# Edits to a minibinder against a DUF5666 domain-containing protein

The target is a DUF5666 domain-containing protein from an Acidobacteriota bacterium.

Target sequence: MKPARVFRAIGLFLLLAGPSLHAACTSATAAGTFGFTTTGTLILPSGPVPVGAVGLITFQLNGDVSGNQDRSVGGIFAHETITGTRTVNRDCTISLLANVFDSSGTLVRTSTIAGVLVNNGKQIRGIFETVVLANGVSLDSVLTVDADRVQGHAQ

Starting binder sequence: MVVLRVFYKDGDKEYVVVIEFDPDEKVYILRVYDVASGKPVSPVFPHYGDDLSDDELKKIAESVFLIYLNFFSN

Computed backbone of the complex, before any changes:
């Protein structure tokens, strides 16, 4: 009687640990349209000036940024348009370069903004790093931004 | 006393940045005026220093005018 050889196939399970949804952000995490408020102080050579703004900003998957805002600076109202770029890091920090245009379409200033994606990319908390005039001169500021993803159909 | 006037255009409107110097306080005082009305359209902008050239003052005036366009124009 020959004993039957039993081959046990030990399957190698390669457990590929996928990225944690809470440990990593990508460009897609920030994609979409957000409503935002900006509040704080612009520090001019003439003295500090209060700032308030509300607007919409759309982050494309490719990193392009477009938007608009209504803002009051020292009580002077204006409507402005925004273009720019953004980068999303794996740690869920976000860097934004914003070019701001007046109602005539003239570039009036450029800003860099540092922020953090929170609540699974539904919210951004940010602060202005720079406010740069068209001649390259920087202004000081203490300006914070709070943004919330627009619910429903953003068109 | 007035040490320099720098003219700017924005569309059909003309503006002037008027620069005065106070030698006691060692400060330049800049302000933007609407040329047609003669009225000020900006706050006063101090720039502390002395012995600035016309070219240096023109650079400061440009920054003052850009602040006006950004934040004090409609």
């Amino acid at each position: 009687m020959k004993p039957a050889r039993v081959f046990r196939a030990i399957g190698l399970f390669l457990l590929l640990a996928g990225p944690s949804l809470h440990a990593a952000c990508t460009s897609a995490t920030a994609a979409g349209t957000f409503g935002f408020t900006t509040t704080g102080t612009l520090i001019l050579p003439s003295g500090p000036v209060p700032v308030g703004a509300v607007g919409l900003i759309t982050f494309q998957l490719n990193g392009d940024v477009s938007g608009n805002q209504d803002r009051s600076v020292g009580g002077i109202f204006a409507h402005e348009t925004i273009t720019g770029t953004r980068t999303v890091n794996r740690d869920c920090t976000i860097s934004l370069l914003a070019n701001v245009f007046d109602s005539s379409g003239t570039l009036v200033r450029t800003s860099t903004i540092a922020g953090v994606l929170v609540n699974n990319g539904k919210q951004i908390r940010g602060i202005f790093e720079t406010v740069v005039l068209a001649n390259g001169v920087s202004l000081d500021s203490v300006l914070t931004v709070d943004a919330d993803r627009v619910q429903g159909h953003a068109q | 006393m007035v040490v320099l006037r720098v003219f700017y255009k924005d569309g059909d409107k003309e503006y002037v940045v008027v620069i005065e110097f106070d030698p006691d306080e060692k400060v330049y005082i800049l302000r933007v005026y609407d040329v047609a009305s003669g009225k000020p359209v900006s706050p006063v902008f101090p720039h502390y220093g002395d012995d600035l050239s016309d070219d240096e003052l023109k650079k400061i005036a440009e920054s003052v005018f850009l602040i006006y366009l950004n934040f004090f124009s409609n």

Nothing here is measured; every structure and every effect on binding is a computed prediction.

Mutant 1. With V to T at position 44 and F to M at position 72, the binder's predicted affinity falls sharply. Beforehand, its loop residue V44 grazes target S46, and F72 in its helix rests against target L44. The mutant cannot be placed reliably on the target, so the cause is unclear, and the starting design is retained.

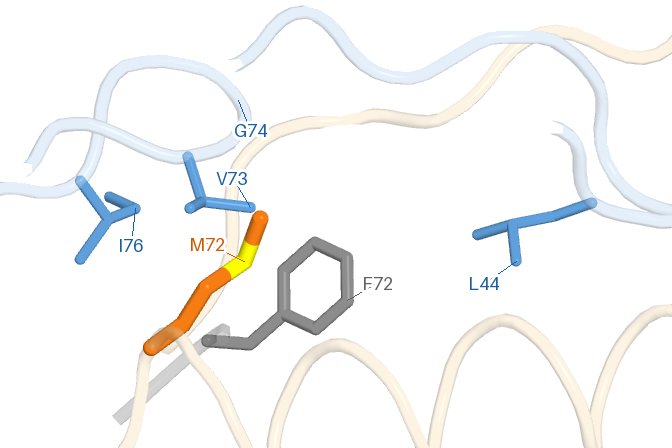
F to M at position 72, with the old side chain gray, the new one orange, and target L44, V73 and I76 blue. Each close-up shows one of several predicted models, with close polar atoms joined by dashes; the text goes by what most predictions agree on, which may be fewer bonds.

Mutant 2. For F to H at position 72 and N to S at position 74, the modelled interface is far poorer than at the start. No dependable bound structure emerges. Binder N74 only brushes target I76 and F77, so the likelier cost is putting polar histidine where phenylalanine meets hydrophobic target L44.

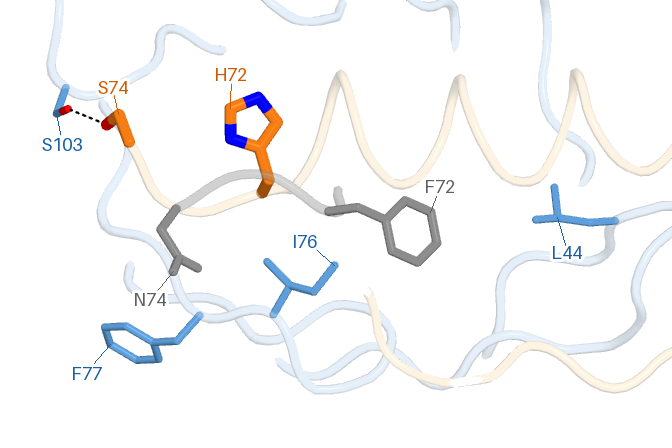
F to H at position 72 and N to S at position 74, with target L44, I76 and F77.

Mutant 3. Carrying I to L at position 67 and N to S at position 74, the binder is expected to bind less well than the starting design. Its helix residue I67 nestles among target L44, P45, L133 and L139, whereas leucine misses L44. Contacts at position 74 are unchanged, which suggests that side-chain shape at 67 matters.

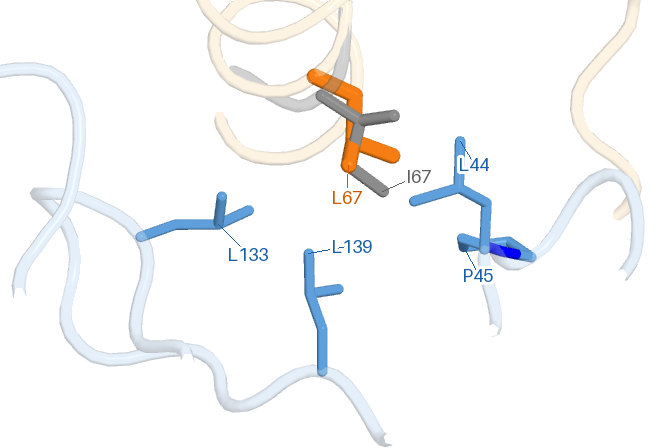
I to L at position 67, with target L44, P45, L133 and L139.

Mutant 4. Applied together, F to L at position 45, P to V at position 46 and F to V at position 71 are predicted to be highly detrimental. The binder's original strand residues F45 and P46 cover target P45, while its F71 sits among target L42, V73, R109 and L139. Valine may be too small for that site, but the mutant yields no trustworthy complex to inspect.

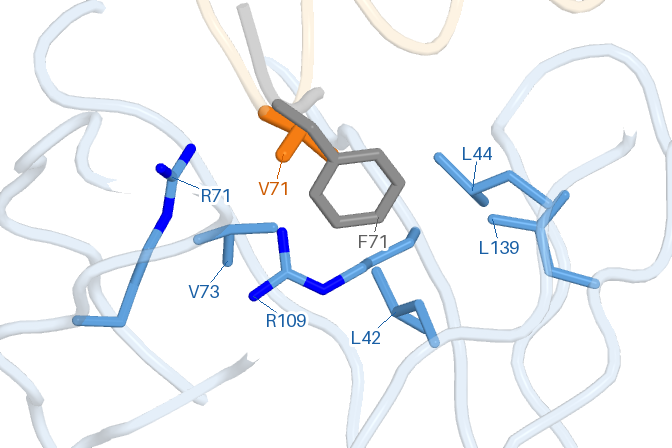
F to V at position 71, with target L42, V73, R109 and L139.

Mutant 5. Swapped into the starting design, D to G at position 51, L to R at position 69 and N to S at position 70 boost predicted binding. Loop position 51 makes no lasting contact before or after. In the helix, arginine at 69 lightly reaches target T106, L107, V108 and A134, where leucine has no stable partner. Serine at 70 gives up a hydrogen bond to the target V108 backbone, keeps those to target R71 and R109, and adds a backbone bond to R109. Binder F71 also gains a backbone bond to target R71. The smaller serine may let the helix settle closer, although no edit is tested alone. All three are carried forward.

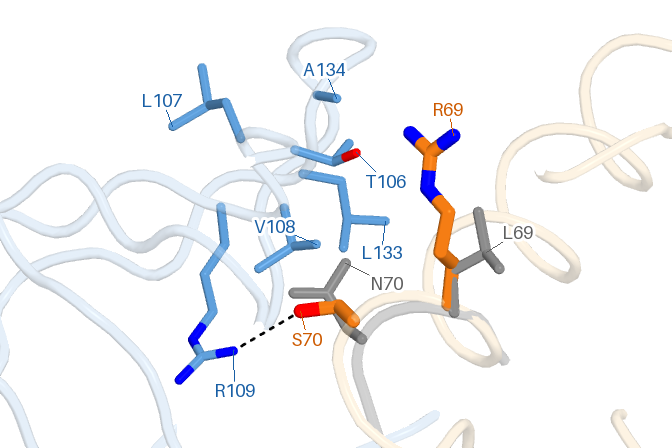
N to S at position 70 and L to R at position 69, with target T106, V108, R109 and A134.

Mutant 6. Against the new best design so far, P to Q at position 43, F to N at position 45 and S to W at position 70 are computed to be far worse. The polar replacements barely reach the target's P45 and S46 loop. Tryptophan lies against target T106 and V108 but loses serine's hydrogen bonds to R109, so both patches plausibly suffer.

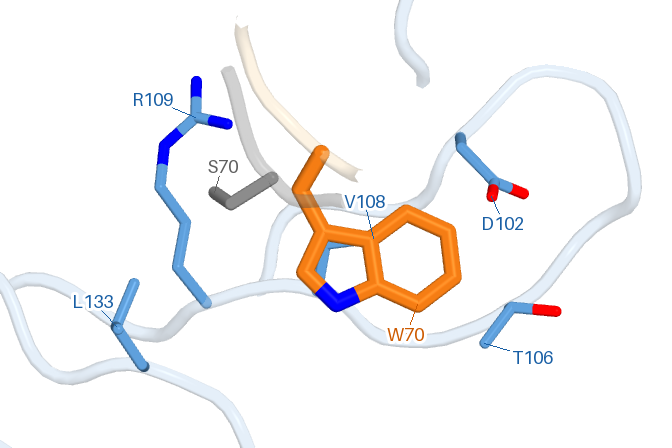
S to W at position 70, with target T106, V108 and R109.

Mutant 7. With P to V at position 43 and L to G at position 66, predicted affinity drops steeply. Valine loses proline's contact with target S46. Binder L66 lies across target L133, A134 and N135, a surface glycine hardly reaches, and binder F45 also disengages. Glycine probably removes useful packing and may loosen the helix.

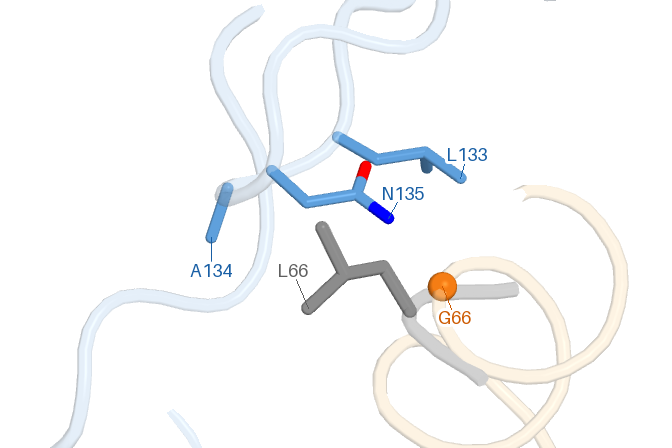
L to G at position 66, with target L133, A134 and N135.

Mutant 8. For F to V at position 45 and S to Y at position 73, the modelled interface is much weaker than in the best design so far. Valine keeps target P45 but loses S46, and tyrosine gives up a faint contact with target I76. Binder E62 and S63 lose their hydrogen bonds to target N135, suggesting a wider shift that new packing elsewhere does not repay.

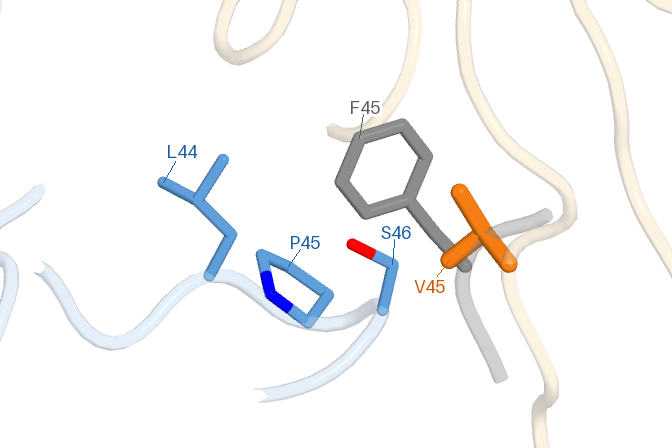
F to V at position 45, with target L44, P45 and S46.

Mutant 9. Carrying I to V at position 67, S to N at position 70 and F to L at position 72, the binder is expected to bind far more weakly. Valine falls short of target L133 and L139, asparagine here makes no hydrogen bond to target R109, and leucine only skims target L44 and I76. Each loss may contribute.

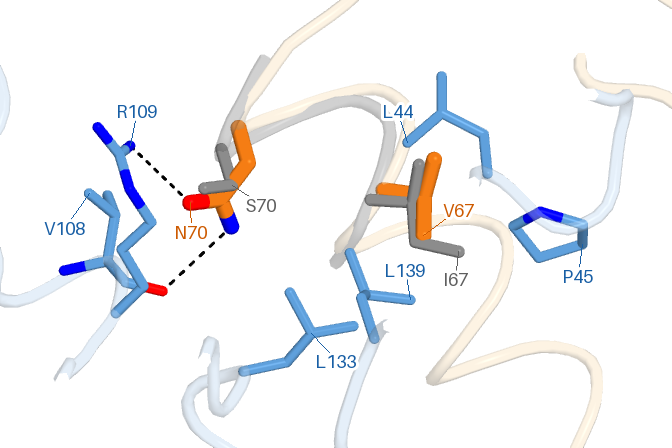
S to N at position 70 and I to V at position 67, with target V108, R109, L133 and L139.

Mutant 10. Together, R to M at position 69, F to V at position 72 and S to E at position 73 are predicted to harm binding severely. No reliable complex is obtained. Losing the binder's aromatic ring beside target L44 is a possible cause, consistent with the earlier replacements of F72.

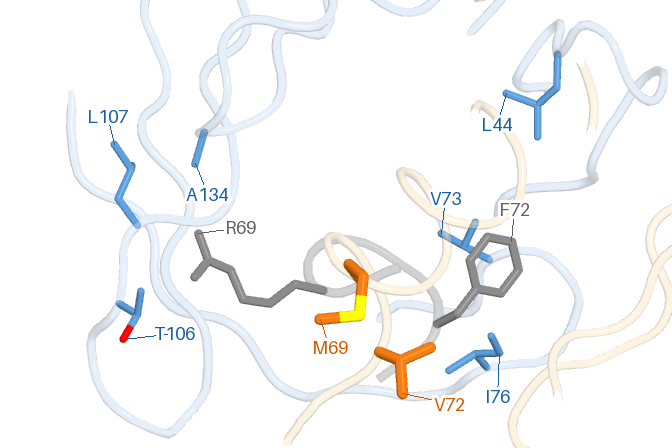
F to V at position 72 and R to M at position 69, with target L44, T106, L107 and A134.

Mutant 11. Introduced into the best design so far, V to P at position 44, L to M at position 66 and F to L at position 71 greatly impair predicted binding. Position 44 still grazes target S46, but methionine loses target L133. Leucine at 71 gains target L44 while losing R109 and L139, and hydrogen bonds to target N135 disappear. Hydrophobic character alone seems insufficient without the matching shape.

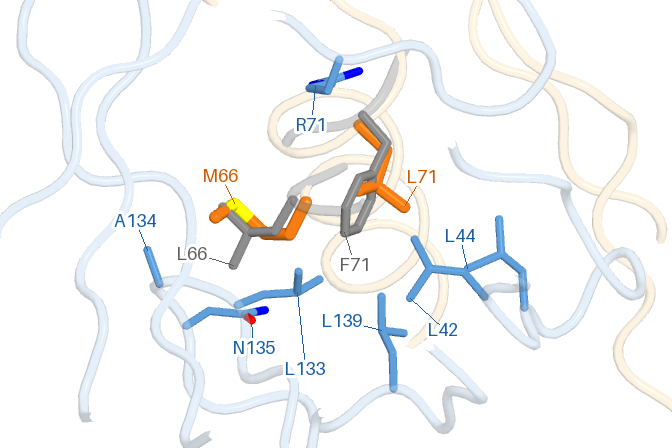
F to L at position 71 and L to M at position 66, with target L42, L44, L133 and L139.

Mutant 12. Compared with the best design so far, F to G at position 45 with I to M at position 67 is computed to be worse. Glycine removes the ring that covers target P45 and S46. Methionine, like leucine before it, keeps target P45, L133 and L139 but misses L44, again suggesting that isoleucine fits better.

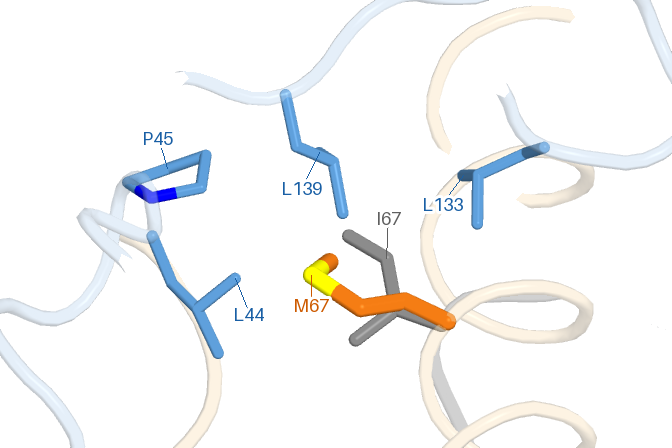
I to M at position 67, with target L44, P45, L133 and L139.

Mutant 13. With E to N at position 62 and R to E at position 69, predicted affinity declines sharply. Shortening binder E62 could break its hydrogen bond to target N135, and the other edit reverses a charge near target T106. Without a credible bound structure, neither explanation can be checked.

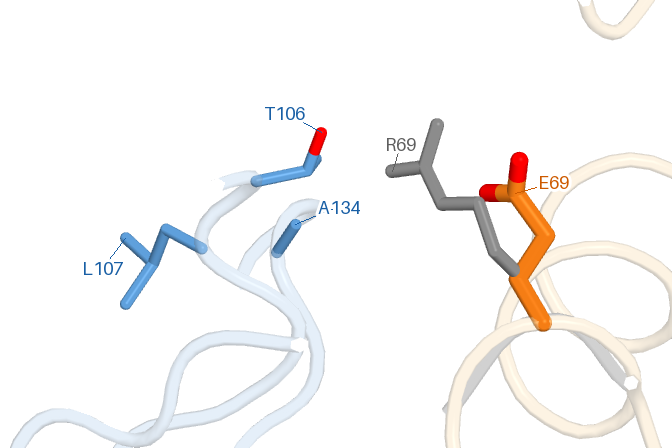
R to E at position 69, with target T106, L107 and A134.

Mutant 14. For F to W at both positions 45 and 71, the modelled interface is poorer than in the best design so far. Both tryptophans keep the existing contacts, and binder W71 extends its packing to target R71, V131 and L133. Binder P43 loses target S46, but the contacts do not readily explain the decline.

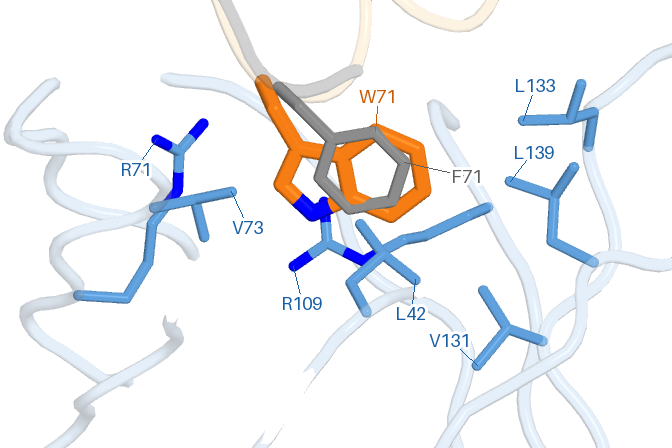
F to W at position 71, with target L42, V73, R109, V131, L133 and L139.

Mutant 15. Carrying E to Q at position 62 and F to I at position 71, the binder is expected to bind much less well. Glutamine drops the hydrogen bond to target N135. Isoleucine retains target L42 and V73 but not R109 or L139, apparently lacking the ring's reach.

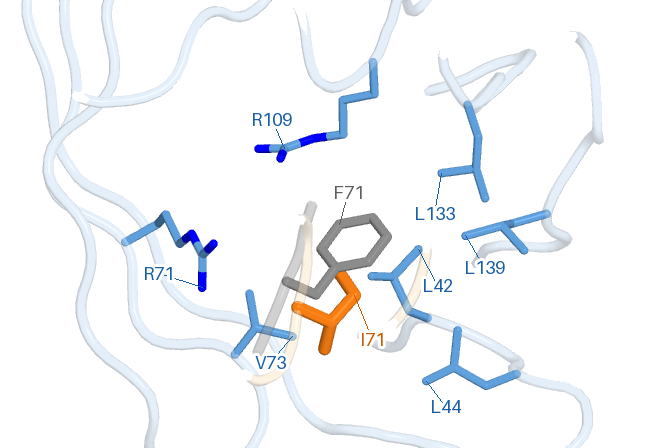
F to I at position 71, with target L42, V73, R109 and L139.

Mutant 16. Applied jointly, L to N at position 66 and S to M at position 70 are predicted to be very damaging. The mutant has no convincing placement on the target. Asparagine may suit nonpolar target L133 and A134 poorly, and methionine may crowd the site where serine bonds to target R109.

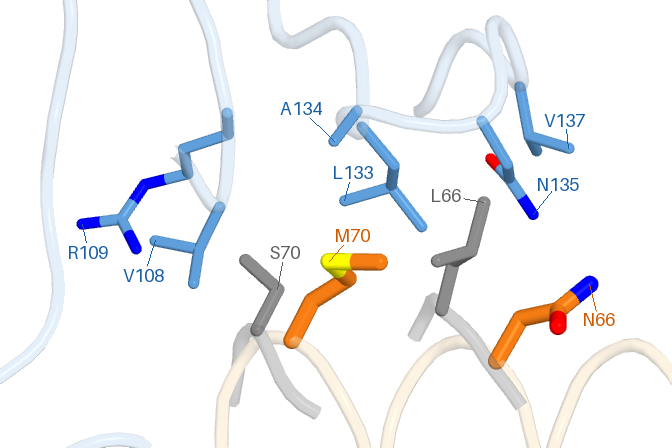
S to M at position 70 and L to N at position 66, with target V108, R109, L133 and A134.

Mutant 17. Swapped into the best design so far, still mutant 5, D to E at position 55 and S to T at position 63 improve predicted binding. Both lie in the helix, and position 55 has no stable target contact either way. Threonine keeps serine's hydrogen bond to target N135 and adds packing against V137, plausibly through its extra methyl group. The edits are not tested separately, and both are kept.

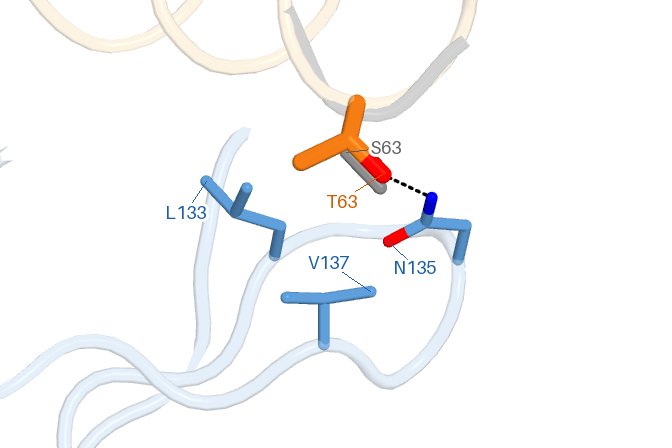
S to T at position 63, with target L133, N135 and V137.

The best design overall combines the edits of mutants 5 and 17. It is predicted to bind far better than the starting design, with a confidently modelled interface.

Final binder sequence: MVVLRVFYKDGDKEYVVVIEFDPDEKVYILRVYDVASGKPVSPVFPHYGDGLSDEELKKIAETVFLIYRSFFSN

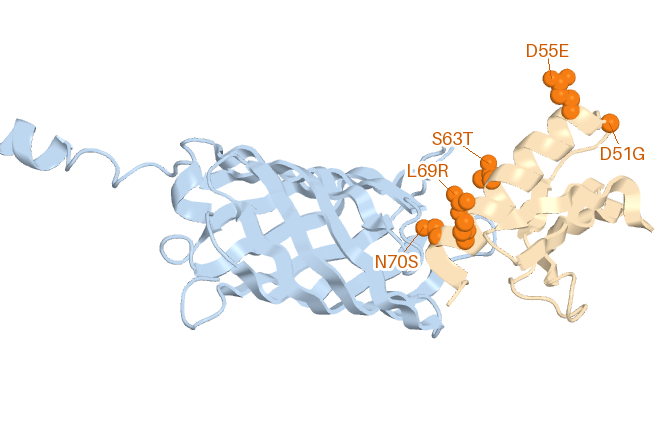
The final complex, with the target pale blue, the binder pale orange, and side chains that differ from the start as orange spheres.

For this target, the predictions favor a binder helix with closely fitted hydrophobic side chains: leucine at 66 against target L133 and A134, isoleucine at 67 against target L44, P45 and L139, phenylalanine at 71 among target L42, V73, R109 and L139, and phenylalanine at 72 on target L44. Small polar residues complete that face, with threonine at 63 meeting target N135 and V137, and serine at 70 hydrogen bonding to target R71 and R109. Binder R69 rests on target T106, while binder P43, F45 and P46 cover the target's P45 and S46 loop.

Because every mutant combines edits, these preferences are inferences. The predictions argue against removing the rings at binder positions 45, 71 and 72, enlarging 45 and 71 together, reshaping 66 or 67, replacing glutamate at 62, and placing a bulky side chain at 70.